Researcher: The target is a putative pre-16S rRNA nuclease from the Bacteroidota/Chlorobiota group: MDSSQPRIAAVDYGTRRVGLAVTDPLRLFAQPLGAFPPDEAVRQLQRLHERDGLATVVVGWPLLEDGTEGKATRRVEPFVGRLRNVLPGVVVVKQDERYTSQRAAEALVVAGVRKKARREKGRLDAAAATLILQDYLDEGGRE

The starting antibody Fv, numbered sequentially along each chain, is: VH: EVQLQESGPSLVKPSQTLSLTCSVTGDSITKYVSNWIRKFPGNKLEYMGYIAVDGITAYSPSLKSRISITRDTSKNQHYLQLNSVTSEDTATYYCASMYARKGIMRDYWGQGTTLTVSS VL: DIVMTQSHKFMSTSVGHRVSITCKASQDIGKYLAWYQQKPGQSPKLLIYWASTRATGVPDRFTGSGSGTDFTLTISNVQSEDLADYFCQQMNSWPLTFGGGTKLEIK

Modeller: Every structure and outcome here is a computed prediction, unconfirmed by experiment.

Researcher: Heavy-chain Y50 rests against target P25 and L26, hydrogen-bonding to P25's backbone; light-chain Y32 hydrogen-bonds to target Q31. With Y to F at position 50 and Y to S at position 32, is predicted binding stronger or weaker?

Modeller: Neither. F50 lies against target Q5 and L26, while S32 hardly reaches Q31. Both hydrogen bonds seem dispensable here.

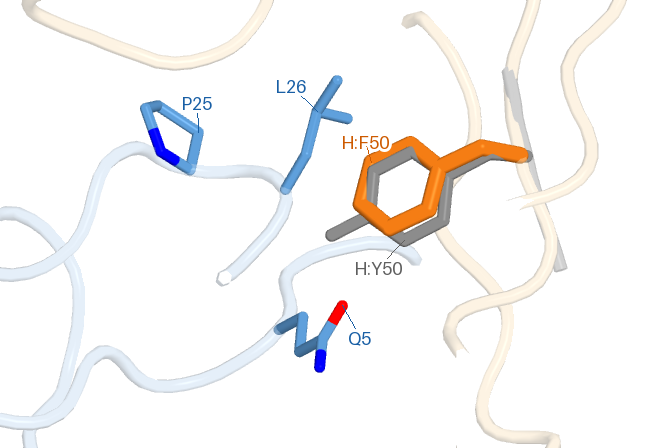
Heavy-chain Y50F beside target Q5, P25 and L26, with the old side chain overlaid in gray, the new in orange and the target in blue. These views use one predicted model apiece and draw its polar contacts as dashes; the description keeps to bonds found in a majority of the models.

Researcher: Heavy-chain A58 grazes target S4 and P6, and light-chain S93 grazes target R7 and P25. Do A to V at position 58 and S to D at position 93 diminish predicted binding?

Modeller: Yes. The variant has no reliable pose, and either the added bulk or the charge could be responsible.

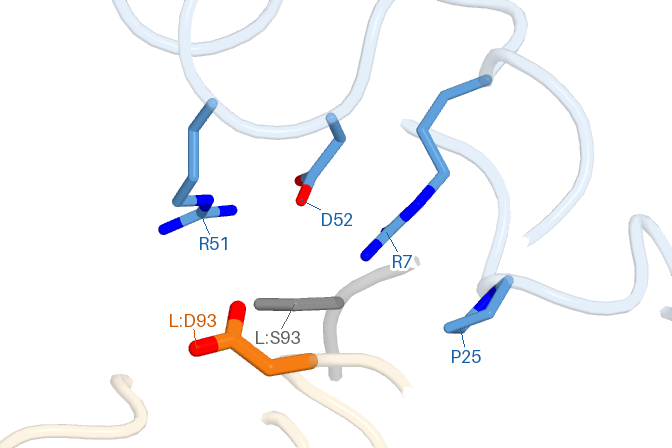
Light-chain S93D with target R7, P25, R51 and D52.

Researcher: Does light-chain Y to L at position 32, beside target Q31, weaken or strengthen the modelled grip?

Modeller: It is essentially unchanged. Leucine still meets Q31, again suggesting the hydroxyl is optional.

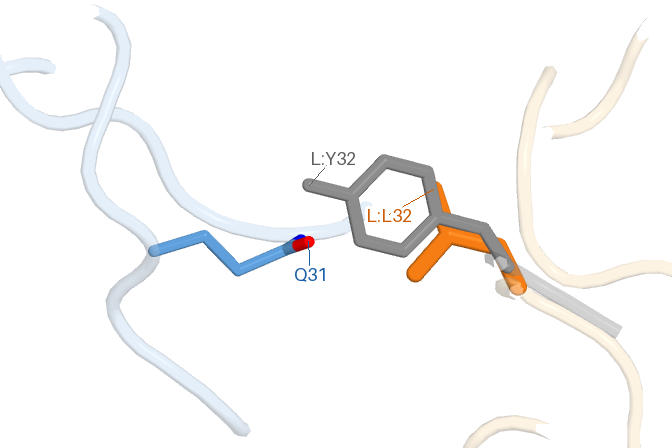
Light-chain Y32L with target Q31.

Researcher: Is heavy-chain Y to W at position 50, against target P25 and L26, predicted to give a poorer binder?

Modeller: Yes, far poorer, with no trustworthy pose. The larger ring may not fit against that loop.

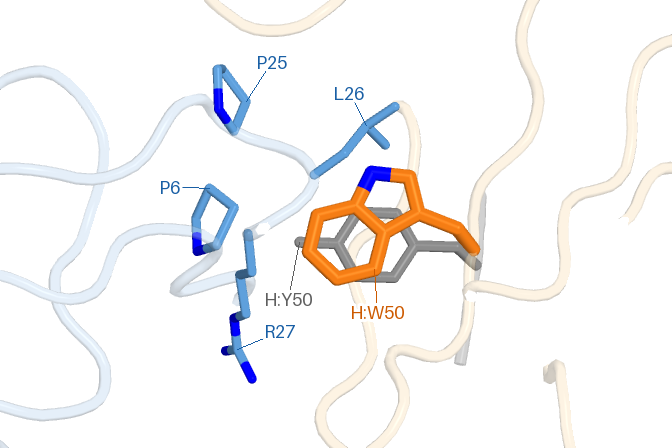
Heavy-chain Y50W overlaid on the incumbent's pose, with target P6, P25, L26 and R27.

Researcher: Light-chain Y32 meets target Q31, and light-chain N92's backbone hydrogen-bonds to target R7. Explain what Y to N at position 32 and N to R at position 92 do.

Modeller: They severely impair predicted binding, leaving the pose uncertain. Arginine might repel R7, but neither mutation is tested alone.

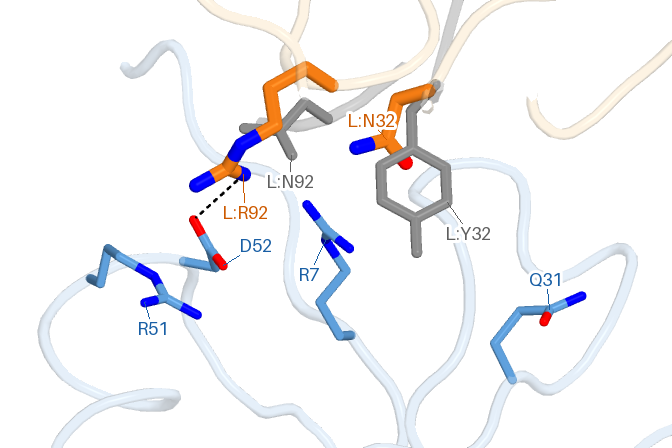
Light-chain N92R and Y32N with target R7, Q31, R51 and D52.

Researcher: Heavy-chain R101 only brushes target D138. Is R to H at position 101, with light-chain Y to L at position 32 beside target Q31, stronger or weaker?

Modeller: Stronger in the prediction, making this the incumbent. H101 settles against D138, and L32 keeps contact with Q31. Since L32 alone is neutral, histidine probably supplies the gain, its compact ring perhaps fitting that helix better.

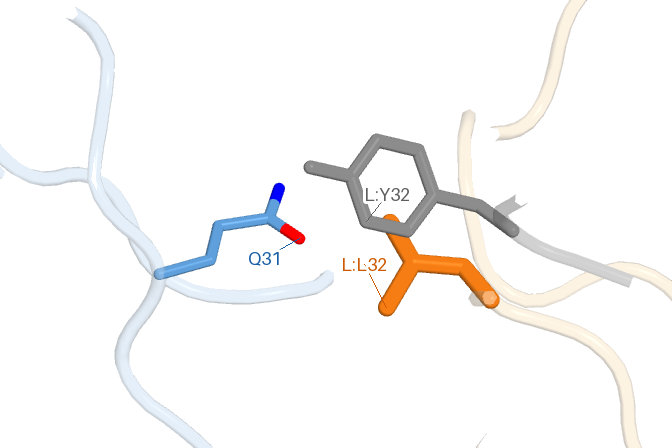
Light-chain Y32L with target Q31.

Researcher: Heavy-chain Y50 now touches target P6, P25 and L26, and light-chain L32 touches target Q31. Do Y to S at position 50 and L to F at position 32 diminish binding?

Modeller: No, predicted binding is about equal, so the incumbent stays. S50 hydrogen-bonds to target Q5, F32 adds target D24, and heavy-chain V33 reaches L26. These contacts may offset the missing tyrosine.

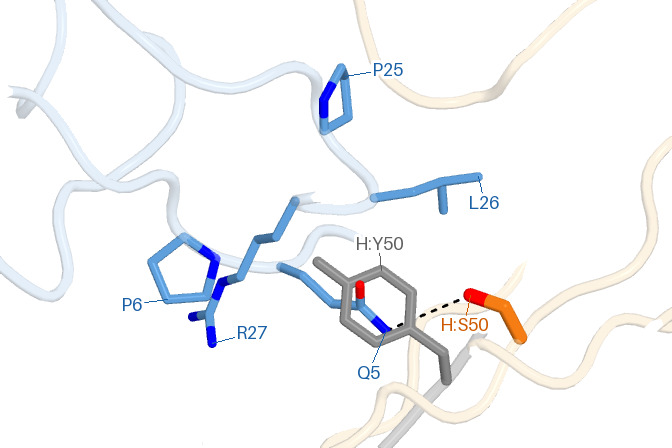
Heavy-chain Y50S with target Q5, P6, P25, L26 and R27.

Researcher: Heavy-chain I56 leans on target R27. Does I to S at position 56 weaken or strengthen the grip?

Modeller: It strengthens the modelled grip and is carried forward. Serine hydrogen-bonds to target Q5, so a small polar group may suit this spot. Elsewhere, heavy-chain V33 meets target L26, and heavy-chain A100's backbone bonds to target R142.

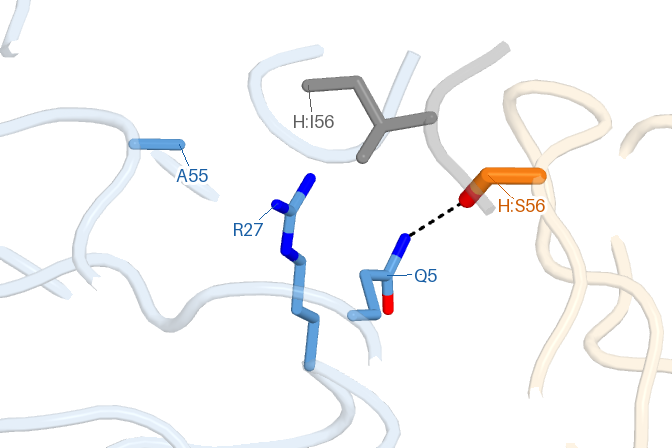
Heavy-chain I56S with target Q5 and R27.

Researcher: Heavy-chain G103 scarcely contacts target Q134. Does G to N at position 103 make a poorer binder?

Modeller: No, an equivalent one by prediction, and glycine stays. Asparagine rests on Q134, but the contact apparently adds little.

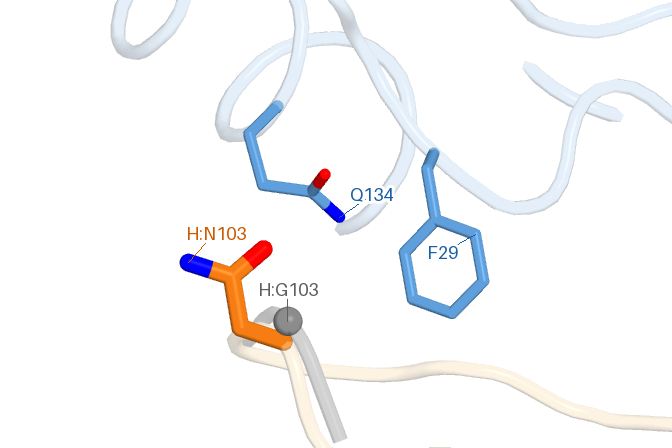
Heavy-chain G103N with target F29 and Q134.

Researcher: Light-chain L96 sits against target L26. What does L to G at position 96 do?

Modeller: It greatly impairs predicted binding. Glycine makes no lasting target contact, probably leaving a gap beside the hydrophobic L26.

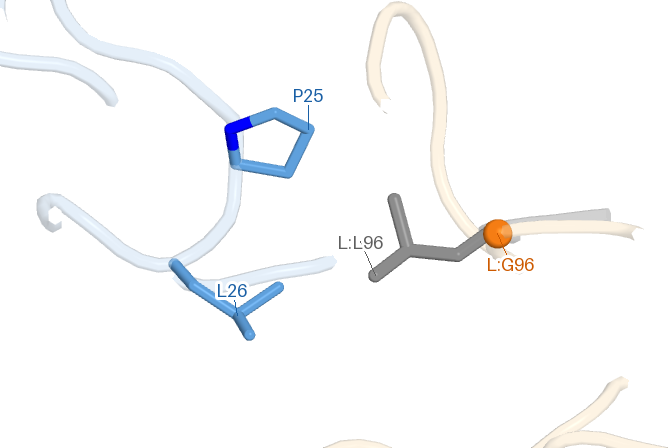
Light-chain L96G with target P25 and L26.

Researcher: Heavy-chain V33 also touches target L26. Is V to R at position 33 stronger or weaker?

Modeller: Much weaker in the prediction, with no dependable pose. A long, charged side chain probably suits this nonpolar contact badly.

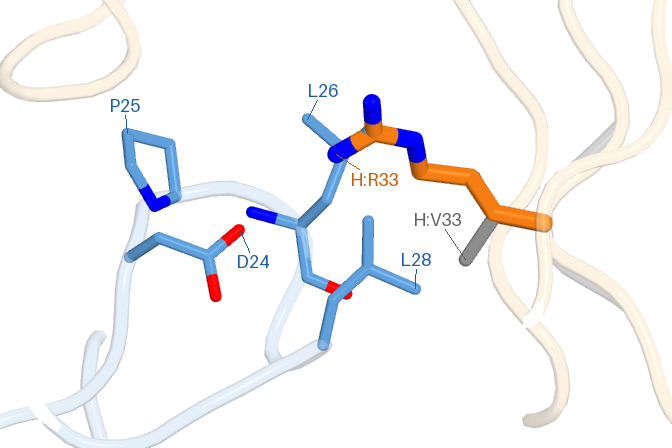
Heavy-chain V33R overlaid on the incumbent's pose, with target D24, P25, L26 and L28.

Researcher: Heavy-chain D54 now lies against target E143. Does D to S at position 54 diminish binding?

Modeller: No, predicted binding is enhanced, and this becomes the incumbent. Serine keeps the contact, probably without the repulsion between two acids. Heavy-chain S56 loses its bond to target Q5, while heavy-chain Y50 gains contact there.

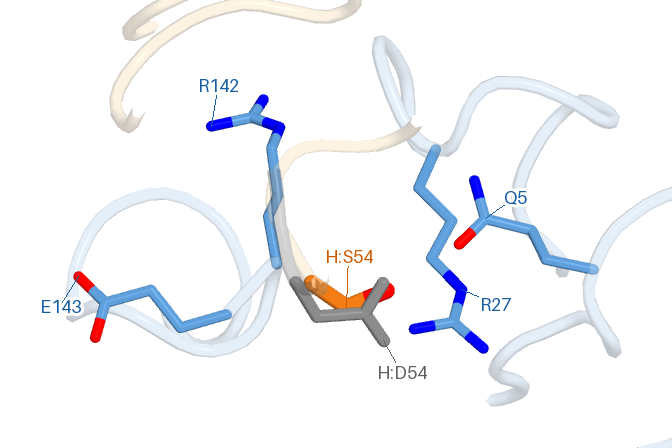
Heavy-chain D54S with target Q5, R27, R142 and E143.

Researcher: Does light-chain L to V at position 96, against target L26, weaken or strengthen the grip?

Modeller: It weakens the modelled grip, though less than glycine does. Valine only skims L26, suggesting that leucine's reach matters.

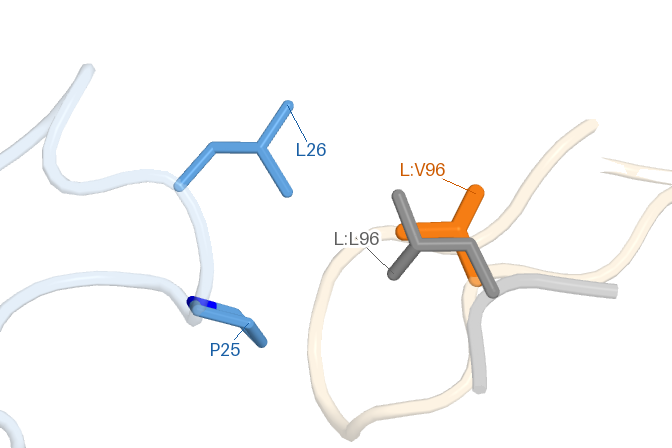
Light-chain L96V with target P25 and L26.

Researcher: Heavy-chain Y50 now hydrogen-bonds to target S4 and the backbone of Q5 and P25, while touching L26. Does Y to L at position 50 make a poorer binder?

Modeller: Yes, far poorer by prediction, and the pose is unreliable. Leucine offers neither ring nor hydroxyl, whereas the phenylalanine and serine tolerated in earlier pairings each offer one.

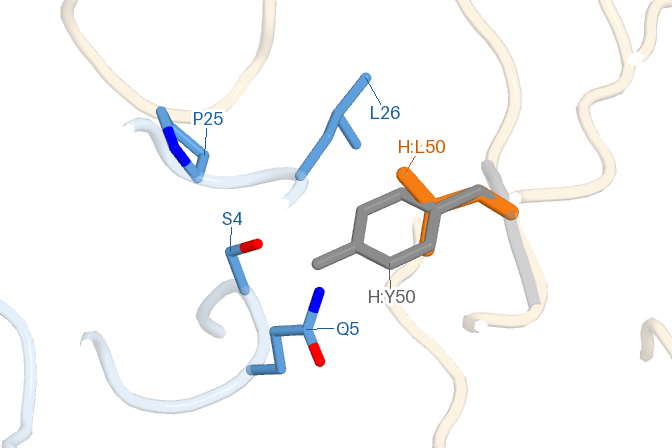
Heavy-chain Y50L overlaid on the incumbent's pose, with target S4, Q5, P25 and L26.

Researcher: Heavy-chain M105 covers target L28 and F29. What does M to Y at position 105 do, together with Y to F at position 50 in the same chain?

Modeller: The pair impairs predicted binding. Y105 keeps both contacts, and F50 touches target Q5 and L26 without hydrogen bonds. Those bonds may matter more now, or Y105 may be too bulky.

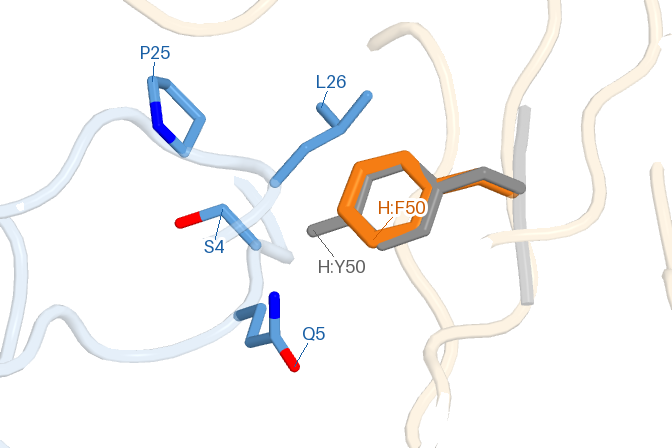
Heavy-chain Y50F with target S4, Q5, P25 and L26.

Researcher: Which design is best overall?

Modeller: The one carrying heavy-chain H101, S56 and S54 with light-chain L32, predicted to bind far better than the start: VH: EVQLQESGPSLVKPSQTLSLTCSVTGDSITKYVSNWIRKFPGNKLEYMGYIAVSGSTAYSPSLKSRISITRDTSKNQHYLQLNSVTSEDTATYYCASMYAHKGIMRDYWGQGTTLTVSS VL: DIVMTQSHKFMSTSVGHRVSITCKASQDIGKLLAWYQQKPGQSPKLLIYWASTRATGVPDRFTGSGSGTDFTLTISNVQSEDLADYFCQQMNSWPLTFGGGTKLEIK

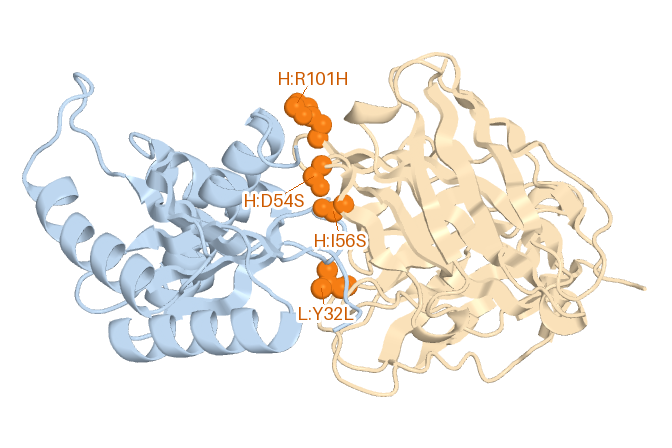
The final complex, target pale blue and binder pale orange, with changed side chains as orange spheres.

Researcher: What does this target want from a binder?

Modeller: The predictions favor nonpolar cover for its L26, L28 and F29. Light-chain L96 and heavy-chain V33 and Y50 surround L26, with the tyrosine also hydrogen-bonding nearby. Heavy-chain M105 and light-chain Y49, W50 and M91 cover F29.

Around this core, they favor heavy-chain serines at 54 and 56, and histidine at 101 against target D138. Light-chain position 32 tolerates several side chains.

They disfavor shrinking light-chain L96 and, in the heavy chain, arginine at 33, tryptophan or leucine at 50, and aspartate at 54 beside target E143.